# Designing a nanobody against guanylate kinase

The target is guanylate kinase from an Acidobacteriota bacterium.

Target sequence: MIQHPGNVFVVSAPSGTGKSTLSQRLIERVPDLVFSTSVTTRPPRTGEVDGQDYFFVDDAKFDAMVRAGDFVEWVQVYERRYGTSRPWLEEVLASGKDVLLDIETTGALNIRRAIPDAVMIFILPPSAEALEGRLRGRGKDSEEQVRLRLQHARHEMDLYHAYDFLIVNDDLERAYRQFESVIWATRARKERMLGAAQAILGGFPKG

Starting nanobody, numbered sequentially along the chain: EVQLVESGGGVVQPGGSLRLSCVASRITLRGSFVAWYRQTPGNQRDWLATIINDGTTKYADSVKGRFTVSRDNAKNTVYLQMNSLRPEDTALYYCRDINRNYWGQGTLVTVSS

Predicted structure:
Amino acid sequence: MIQHPGNVFVVSAPSGTGKSTLSQRLIERVPDLVFSTSVTTRPPRTGEVDGQDYFFVDDAKFDAMVRAGDFVEWVQVYERRYGTSRPWLEEVLASGKDVLLDIETTGALNIRRAIPDAVMIFILPPSAEALEGRLRGRGKDSEEQVRLRLQHARHEMDLYHAYDFLIVNDDLERAYRQFESVIWATRARKERMLGAAQAILGGFPKG
Amino acid sequence: EVQLVESGGGVVQPGGSLRLSCVASRITLRGSFVAWYRQTPGNQRDWLATIINDGTTKYADSVKGRFTVSRDNAKNTVYLQMNSLRPEDTALYYCRDINRNYWGQGTLVTVSS
């Protein structure tokens, strides 16, 4: 088995694009790919499992982690904070496994700064109409709230130029194949395979 | 409050064995990466072993073949089995939840010659 350091993949998408479905399928089908579980100050909701849905901490612990440099990235969303554990990420990558980070655009830009080699993937809805239909189908938002969410989504999507890959989720099976292909292609990049190539060449007689 | 509690330390003769336990309260270790470290006076904590959530393990060269880390999720416990102990293994032993960076208080192991 050929061993190499793990890769970091970042996926971002506006709400309602099917990112969760694509990501879940990827984790289930692609070996040696670990999904990132965030550390959060938010209390558990009914049915959430500590260590699976989130790593729950109080504010004091989160603050201590910030001061210690224990986050690769973190964000504040209203009164709650979310972050990606640096010691955990380093451990996964050192084991030779890849990591999939499901992060909104601000956090993704922070990852790019901290890890220039991160592979950044943006998933787009098939059209503005499709996204609007999904947002209205939730049934609890006023017309004003829907407009604001669409404006926010537009702003998020304007950041696509900072991403390495763009995937339109107009057909789930095709979008999944594209998503999976990014993972496999990255694993085969020359820079990641140099050690394996050198080991193989070392088994051949020198001329 | 969240606590990691190490136990199982004590005094043992060279060549002996000890099994350390790390039990967590108020958090679940099942999903965490858990590591063992040791520290002698005046020195930094030295990494020894890590067990990740899928059971994969990694060891420092100084303990490979002598120490084994394992996990019992039903007991919310991680173990360090230490065999063929040497006087230089005398140290304070700590466990750590890597994901949230919680540390235990440590358990002392003394290998008397």

All structures and effects described here are computed, and none comes from a binding measurement.

## The CDR3 and CDR1 loops

Problem 1. The binder's Asn99, in CDR3, rests against the target's Phe55 and Trp88 and makes a backbone hydrogen bond to Ser85. What does p.Asn99His do?

Solution. The design ranks about the same, so the starting sequence stays. Histidine keeps these contacts and adds a hydrogen bond to Trp88, which may gain little once the cost of displacing water is paid.

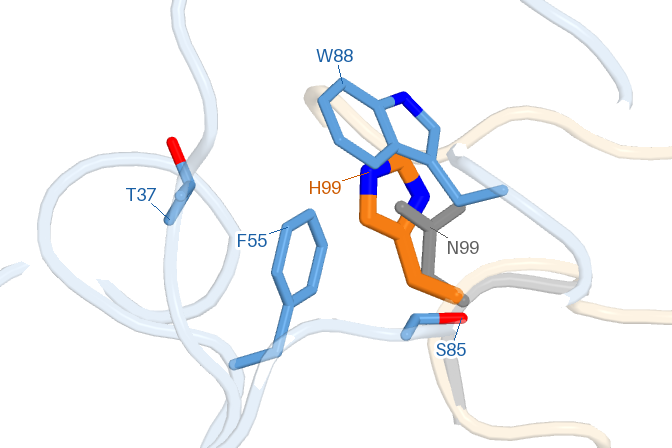
The p.Asn99His site with target Thr37, Phe55, Ser85 and Trp88, showing the old side chain in gray, the new one in orange and target residues in blue. Each close-up shows one of several predicted models, with close polar atoms joined by dashes; the description keeps to bonds found in a majority of the models.

Problem 2. Binder Asn101 lies against target Asp70 and hydrogen-bonds to it, while its own backbone bonds to Lys61. How does p.Asn101His fare?

Solution. Predicted binding is far weaker, and no reliable complex emerges. The larger ring probably cannot reproduce the fit of the small amide beside Asp70.

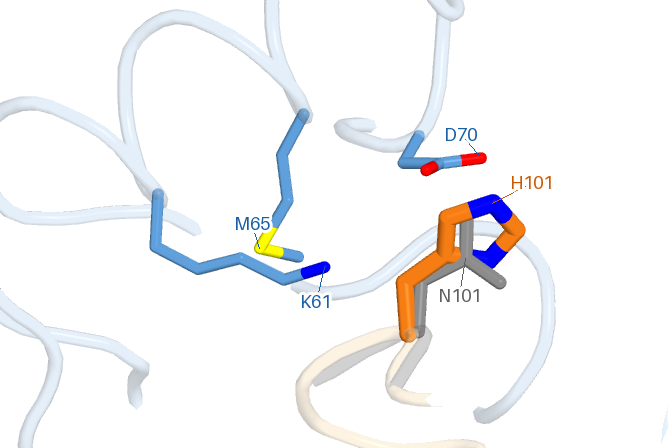
The p.Asn101His site with target Lys61, Met65 and Asp70.

Problem 3. Binder Arg100 forms a salt bridge with target Asp50, lies across Phe55 and Val57, and bonds to Lys61 through its backbone. What follows from p.Arg100Val?

Solution. The mutation is predicted to impair binding severely, leaving the nanobody's placement uncertain. Valine is short and uncharged, so loss of the salt bridge is a likely contributor.

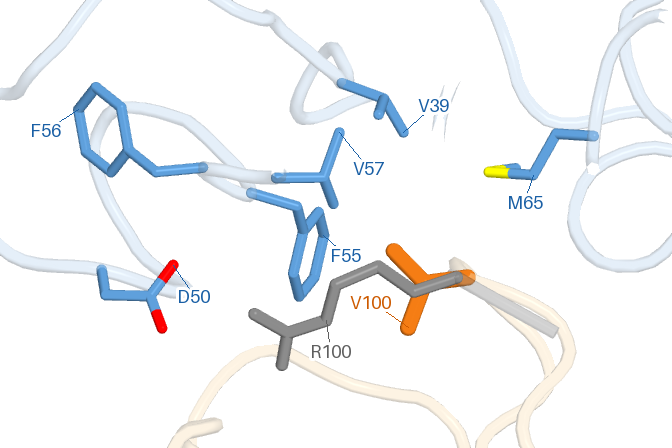
The p.Arg100Val site with target Val39, Asp50, Phe55, Phe56, Val57 and Met65.

Problem 4. In CDR1, binder Gly31 only grazes target Gly51 and Phe55. What is the effect of p.Gly31Val?

Solution. This variant ranks far lower and has no dependable pose. Glycine's faint contacts do not explain that. Valine branches right next to the backbone, which might strain the loop.

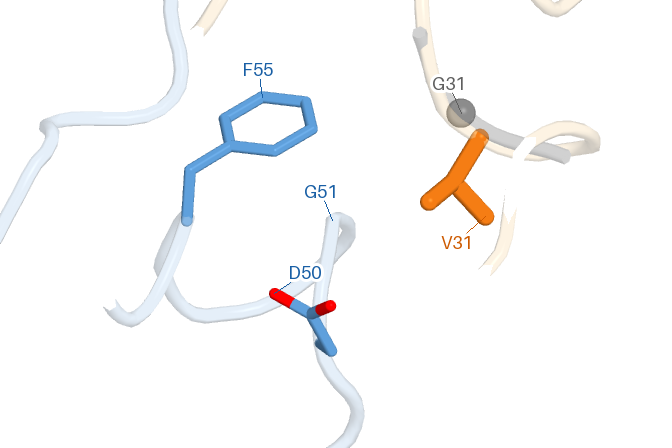
The p.Gly31Val site with target Asp50, Gly51 and Phe55.

Problem 5. Binder Tyr102, in CDR3, leans on the target's helical Lys61. How does p.Tyr102Lys compare?

Solution. It ranks far worse, with no trustworthy binding geometry. An aromatic ring offers a flat surface for the hydrocarbon stem of Lys61, whereas another lysine removes that surface and may add charge repulsion.

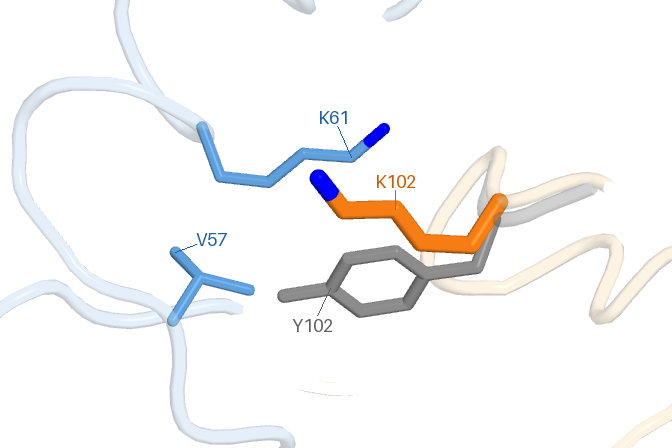
The p.Tyr102Lys variant laid onto the earlier design's pose, with target Val57 and Lys61.

Problem 6. Binder Ile98 sits against Pro87 and Trp88 on a target helix. What happens with p.Ile98Asp?

Solution. Predicted binding is much weaker, and the complex cannot be placed with confidence. A carboxylate is probably costly to bury against these nonpolar rings, especially with the target's acidic Glu91 nearby.

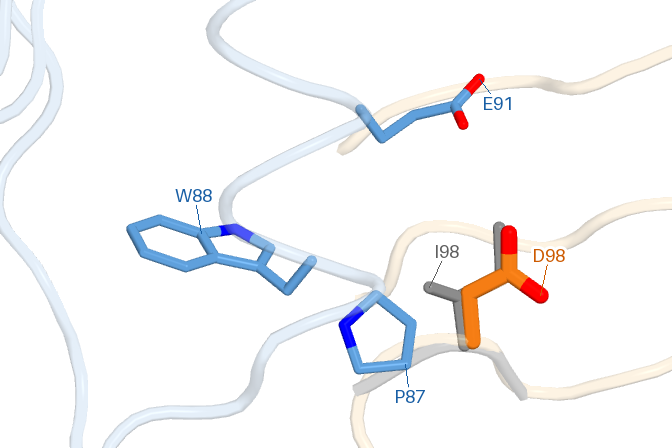
The p.Ile98Asp variant laid onto the earlier design's pose, with target Pro87, Trp88 and Glu91.

## Around the target's Glu91 and Lys61

Problem 7. Binder Thr50, in CDR2, hydrogen-bonds to target Glu91. What does p.Thr50Asn change?

Solution. The ranking hardly moves, and threonine stays. Asn50 only brushes Glu91. Elsewhere, binder Thr56 gains a hydrogen bond to target Lys97, and binder Asn99 loses its backbone bond to Ser85. These changes may offset one another.

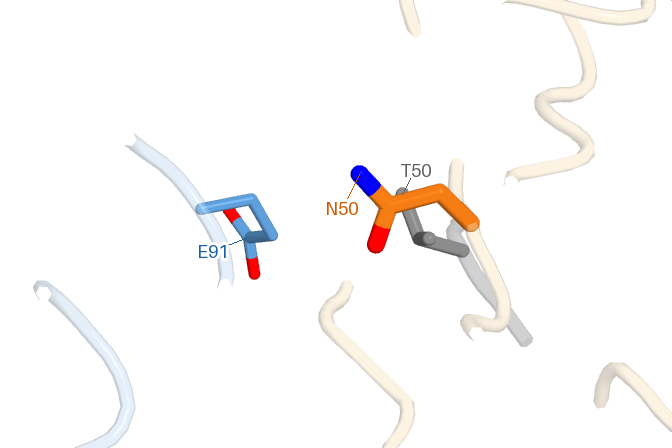
The p.Thr50Asn site with target Glu91.

Problem 8. The ring of binder Tyr102 rests on target Lys61. How does p.Tyr102Ile rank?

Solution. It ranks much lower, and its docking is uncertain. Isoleucine brings no charge, so repulsion cannot be the whole story at this position. The ring's breadth and flatness seem to matter.

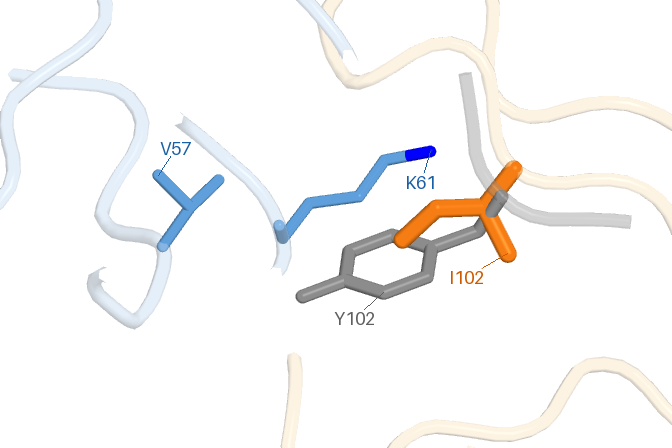
The p.Tyr102Ile site with target Val57 and Lys61.

Problem 9. With binder Tyr102 still against target Lys61, what does p.Tyr102Arg do?

Solution. It is predicted to impair binding greatly, again without a credible pose. Arginine has a flat tip but is flexible and positive. The simplest reading of all the substitutions here is that the site favors an aromatic ring.

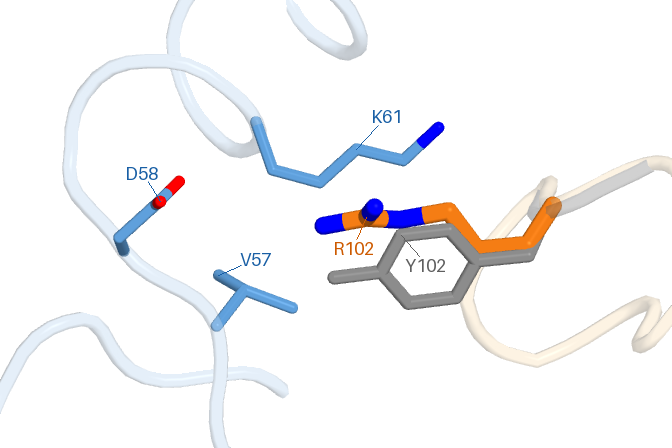
The p.Tyr102Arg variant laid onto the earlier design's pose, with target Val57, Asp58 and Lys61.

Problem 10. Binder Ile52, in CDR2, makes only glancing contact with target Lys97. What comes of p.Ile52Leu?

Solution. The variant ranks higher and becomes the best design so far. Leu52 itself just skims target Ser95, but binder Lys58 now forms a salt bridge with Glu91. The benefit may be indirect, with the differently branched side chain letting CDR2 settle against the helix.

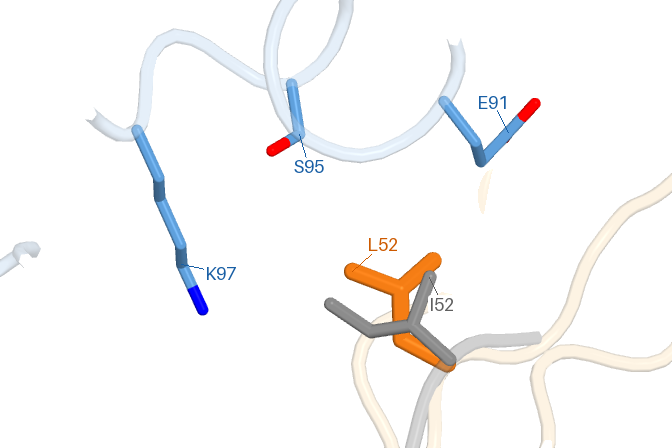
The p.Ile52Leu site with target Glu91, Ser95 and Lys97.

## CDR1 and the target's Val49 to Gln52 loop

Problem 11. The design now carries Leu52, and its Gly31 is the residue that began in faint contact with target Gly51 and Phe55. How does p.Gly31Tyr fare?

Solution. Predicted binding is stronger, and the mutation is carried forward. Tyr31 lies against target Val49, Gly51 and Gln52 and hydrogen-bonds to Gln52. Unlike valine, tyrosine branches farther from the backbone, and it is apparently long enough to cover a loop that glycine left largely unused.

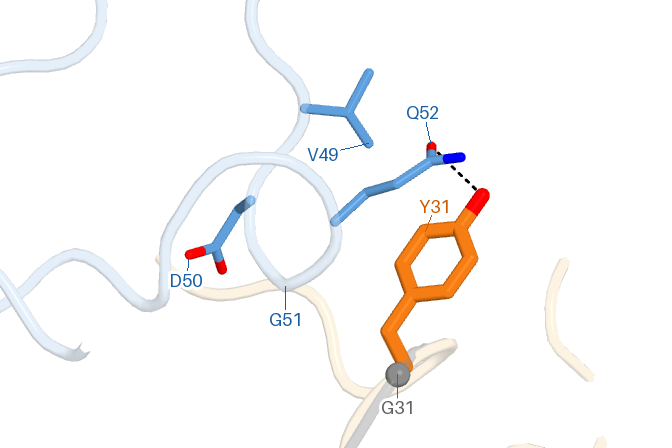
The p.Gly31Tyr site with target Val49, Asp50, Gly51 and Gln52.

Problem 12. Binder Tyr31 covers target Val49, Gly51 and Gln52, with a hydrogen bond to the last. What does p.Tyr31Trp do?

Solution. The design ranks worse, so tyrosine stays. Trp31 keeps Gly51 and Gln52 but loses Val49 and the hydrogen bond, although binder Thr50 gains a bond to Glu91. The bulkier ring system seems to match this loop less well.

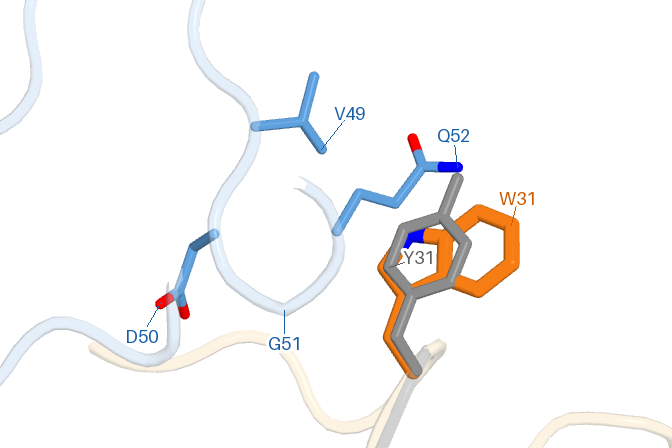
The p.Tyr31Trp site with target Val49, Asp50, Gly51 and Gln52.

## Along the target's Trp88 helix

Problem 13. Binder Asn99 still touches target Phe55 and Trp88, with its backbone bonded to Ser85. What is the result of p.Asn99Pro?

Solution. The mutation is predicted to improve binding and joins the best design so far. Pro99 retains those contacts. Binder Leu52 and Ile98 now press against Glu91, while Tyr31 loses its hydrogen bond to Gln52, which evidently is dispensable. Proline may stiffen CDR3 in a useful shape, and its nonpolar ring suits aromatic neighbors. That would also fit histidine's extra hydrogen bond making little difference.

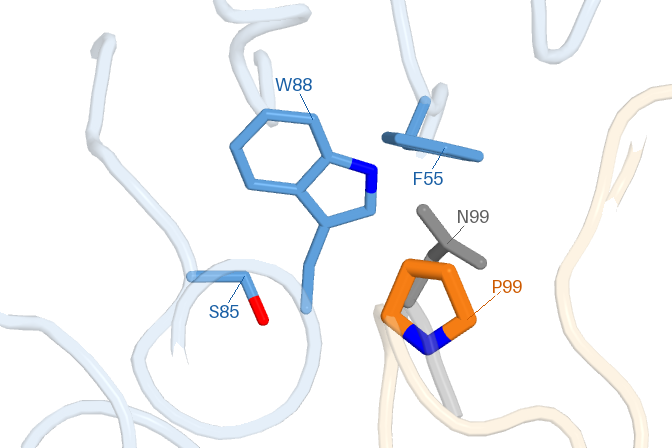
The p.Asn99Pro site with target Phe55, Ser85 and Trp88.

Problem 14. Binder Leu52 now rests on target Glu91. How does p.Leu52Gln compare?

Solution. Predicted binding is essentially unchanged, and leucine is kept. Gln52 of the binder replaces the packing with a hydrogen bond to Glu91, apparently an even trade. Both residues lack isoleucine's branch beside the backbone, so shape may matter more here than polarity.

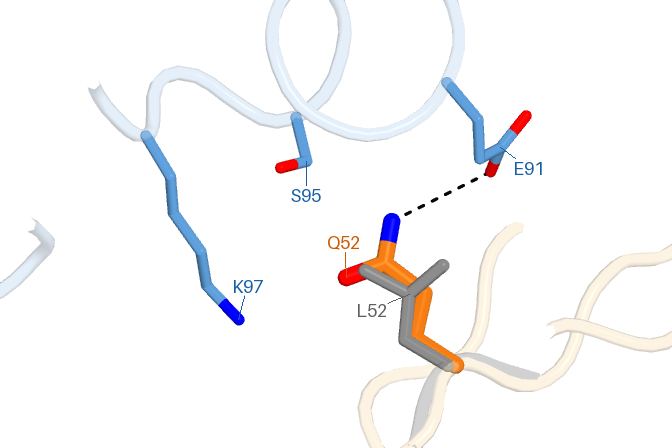
The p.Leu52Gln site with target Glu91, Ser95 and Lys97.

## Around the target's Asp50

Problem 15. Binder Arg100 pairs with target Asp50, lies over Phe55 and Val57, and bonds to Lys61 through its backbone. It now also hydrogen-bonds to the backbone of Phe56. What does p.Arg100His do?

Solution. The design ranks far lower. His100 keeps Phe55, Val57 and Lys61, but the salt bridge becomes a hydrogen bond and the Phe56 bond disappears. Binder Thr28 also loses its backbone bond and packing with Asp50, and Leu52 comes off Glu91. Shorter and mostly neutral, histidine seems to unsettle the wider interface.

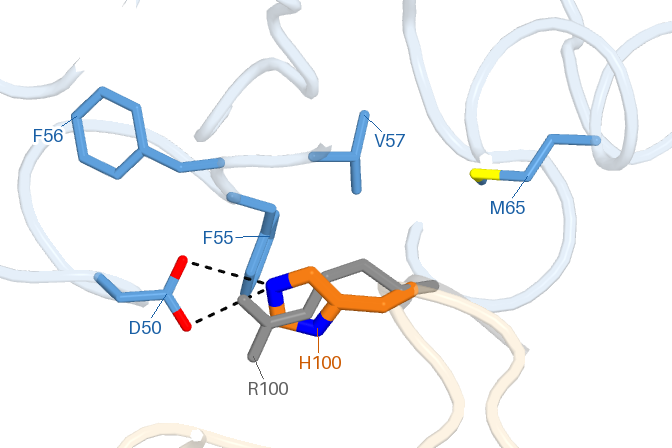
The p.Arg100His site with target Asp50, Phe55, Phe56, Val57 and Met65.

Problem 16. Binder Arg100 makes the same contacts with target Asp50, Phe55, Phe56, Val57 and Lys61. How does p.Arg100Val fare now that the binder carries Tyr31, Leu52 and Pro99?

Solution. Predicted binding is weaker, though the drop is smaller than in round 3, and arginine stays. Val100 nestles among target Val39, Phe55, Val57 and Met65 and keeps the backbone bond to Lys61. The salt bridge and Phe56 bond are gone, as is the packing of binder Thr28 on Asp50. The intervening mutations may help hold the pose, but extra nonpolar contact does not appear to replace arginine's charge and reach.

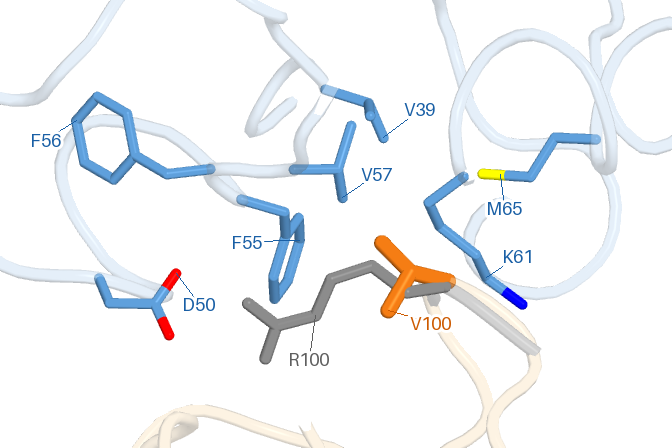
The p.Arg100Val site with target Val39, Asp50, Phe55, Phe56, Val57, Lys61 and Met65.

## What the target wants from a binder

The best design overall is p.Gly31Tyr + p.Ile52Leu + p.Asn99Pro. It ranks far better than the starting nanobody, and its interface is predicted with confidence.

Final sequence: EVQLVESGGGVVQPGGSLRLSCVASRITLRYSFVAWYRQTPGNQRDWLATILNDGTTKYADSVKGRFTVSRDNAKNTVYLQMNSLRPEDTALYYCRDIPRNYWGQGTLVTVSS

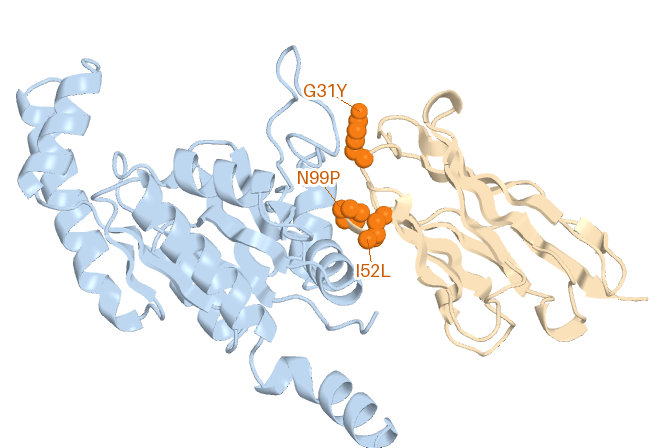
The whole final complex, with the target in pale blue, the binder in pale orange and the side chains that differ from the start as orange spheres.

The predictions favor a CDR3 that carries the core of the interface: nonpolar Ile98 beside target Pro87, rigid Pro99 against Phe55 and Trp88, long and positive Arg100 reaching Asp50, a small amide at 101 for Asp70, and an aromatic ring at 102 for Lys61.

Around that core, they favor tyrosine at binder position 31 to cover the target's Val49 to Gln52 loop, and leucine or glutamine at 52 beside Glu91. Position 50 tolerates threonine or asparagine. Binder Thr28 on target Asp50, Phe33 on Trp88, Glu91 and Val92, and Asp54 paired with Lys97 also contribute contacts, but no round tests them.

The predictions disfavor an acid at binder position 98, valine or histidine at 100, histidine at 101, lysine, arginine or isoleucine at 102, and valine or tryptophan at 31. An added hydrogen bond alone is no assurance of stronger predicted binding, and matching the shape of the target's surface appears to count for more.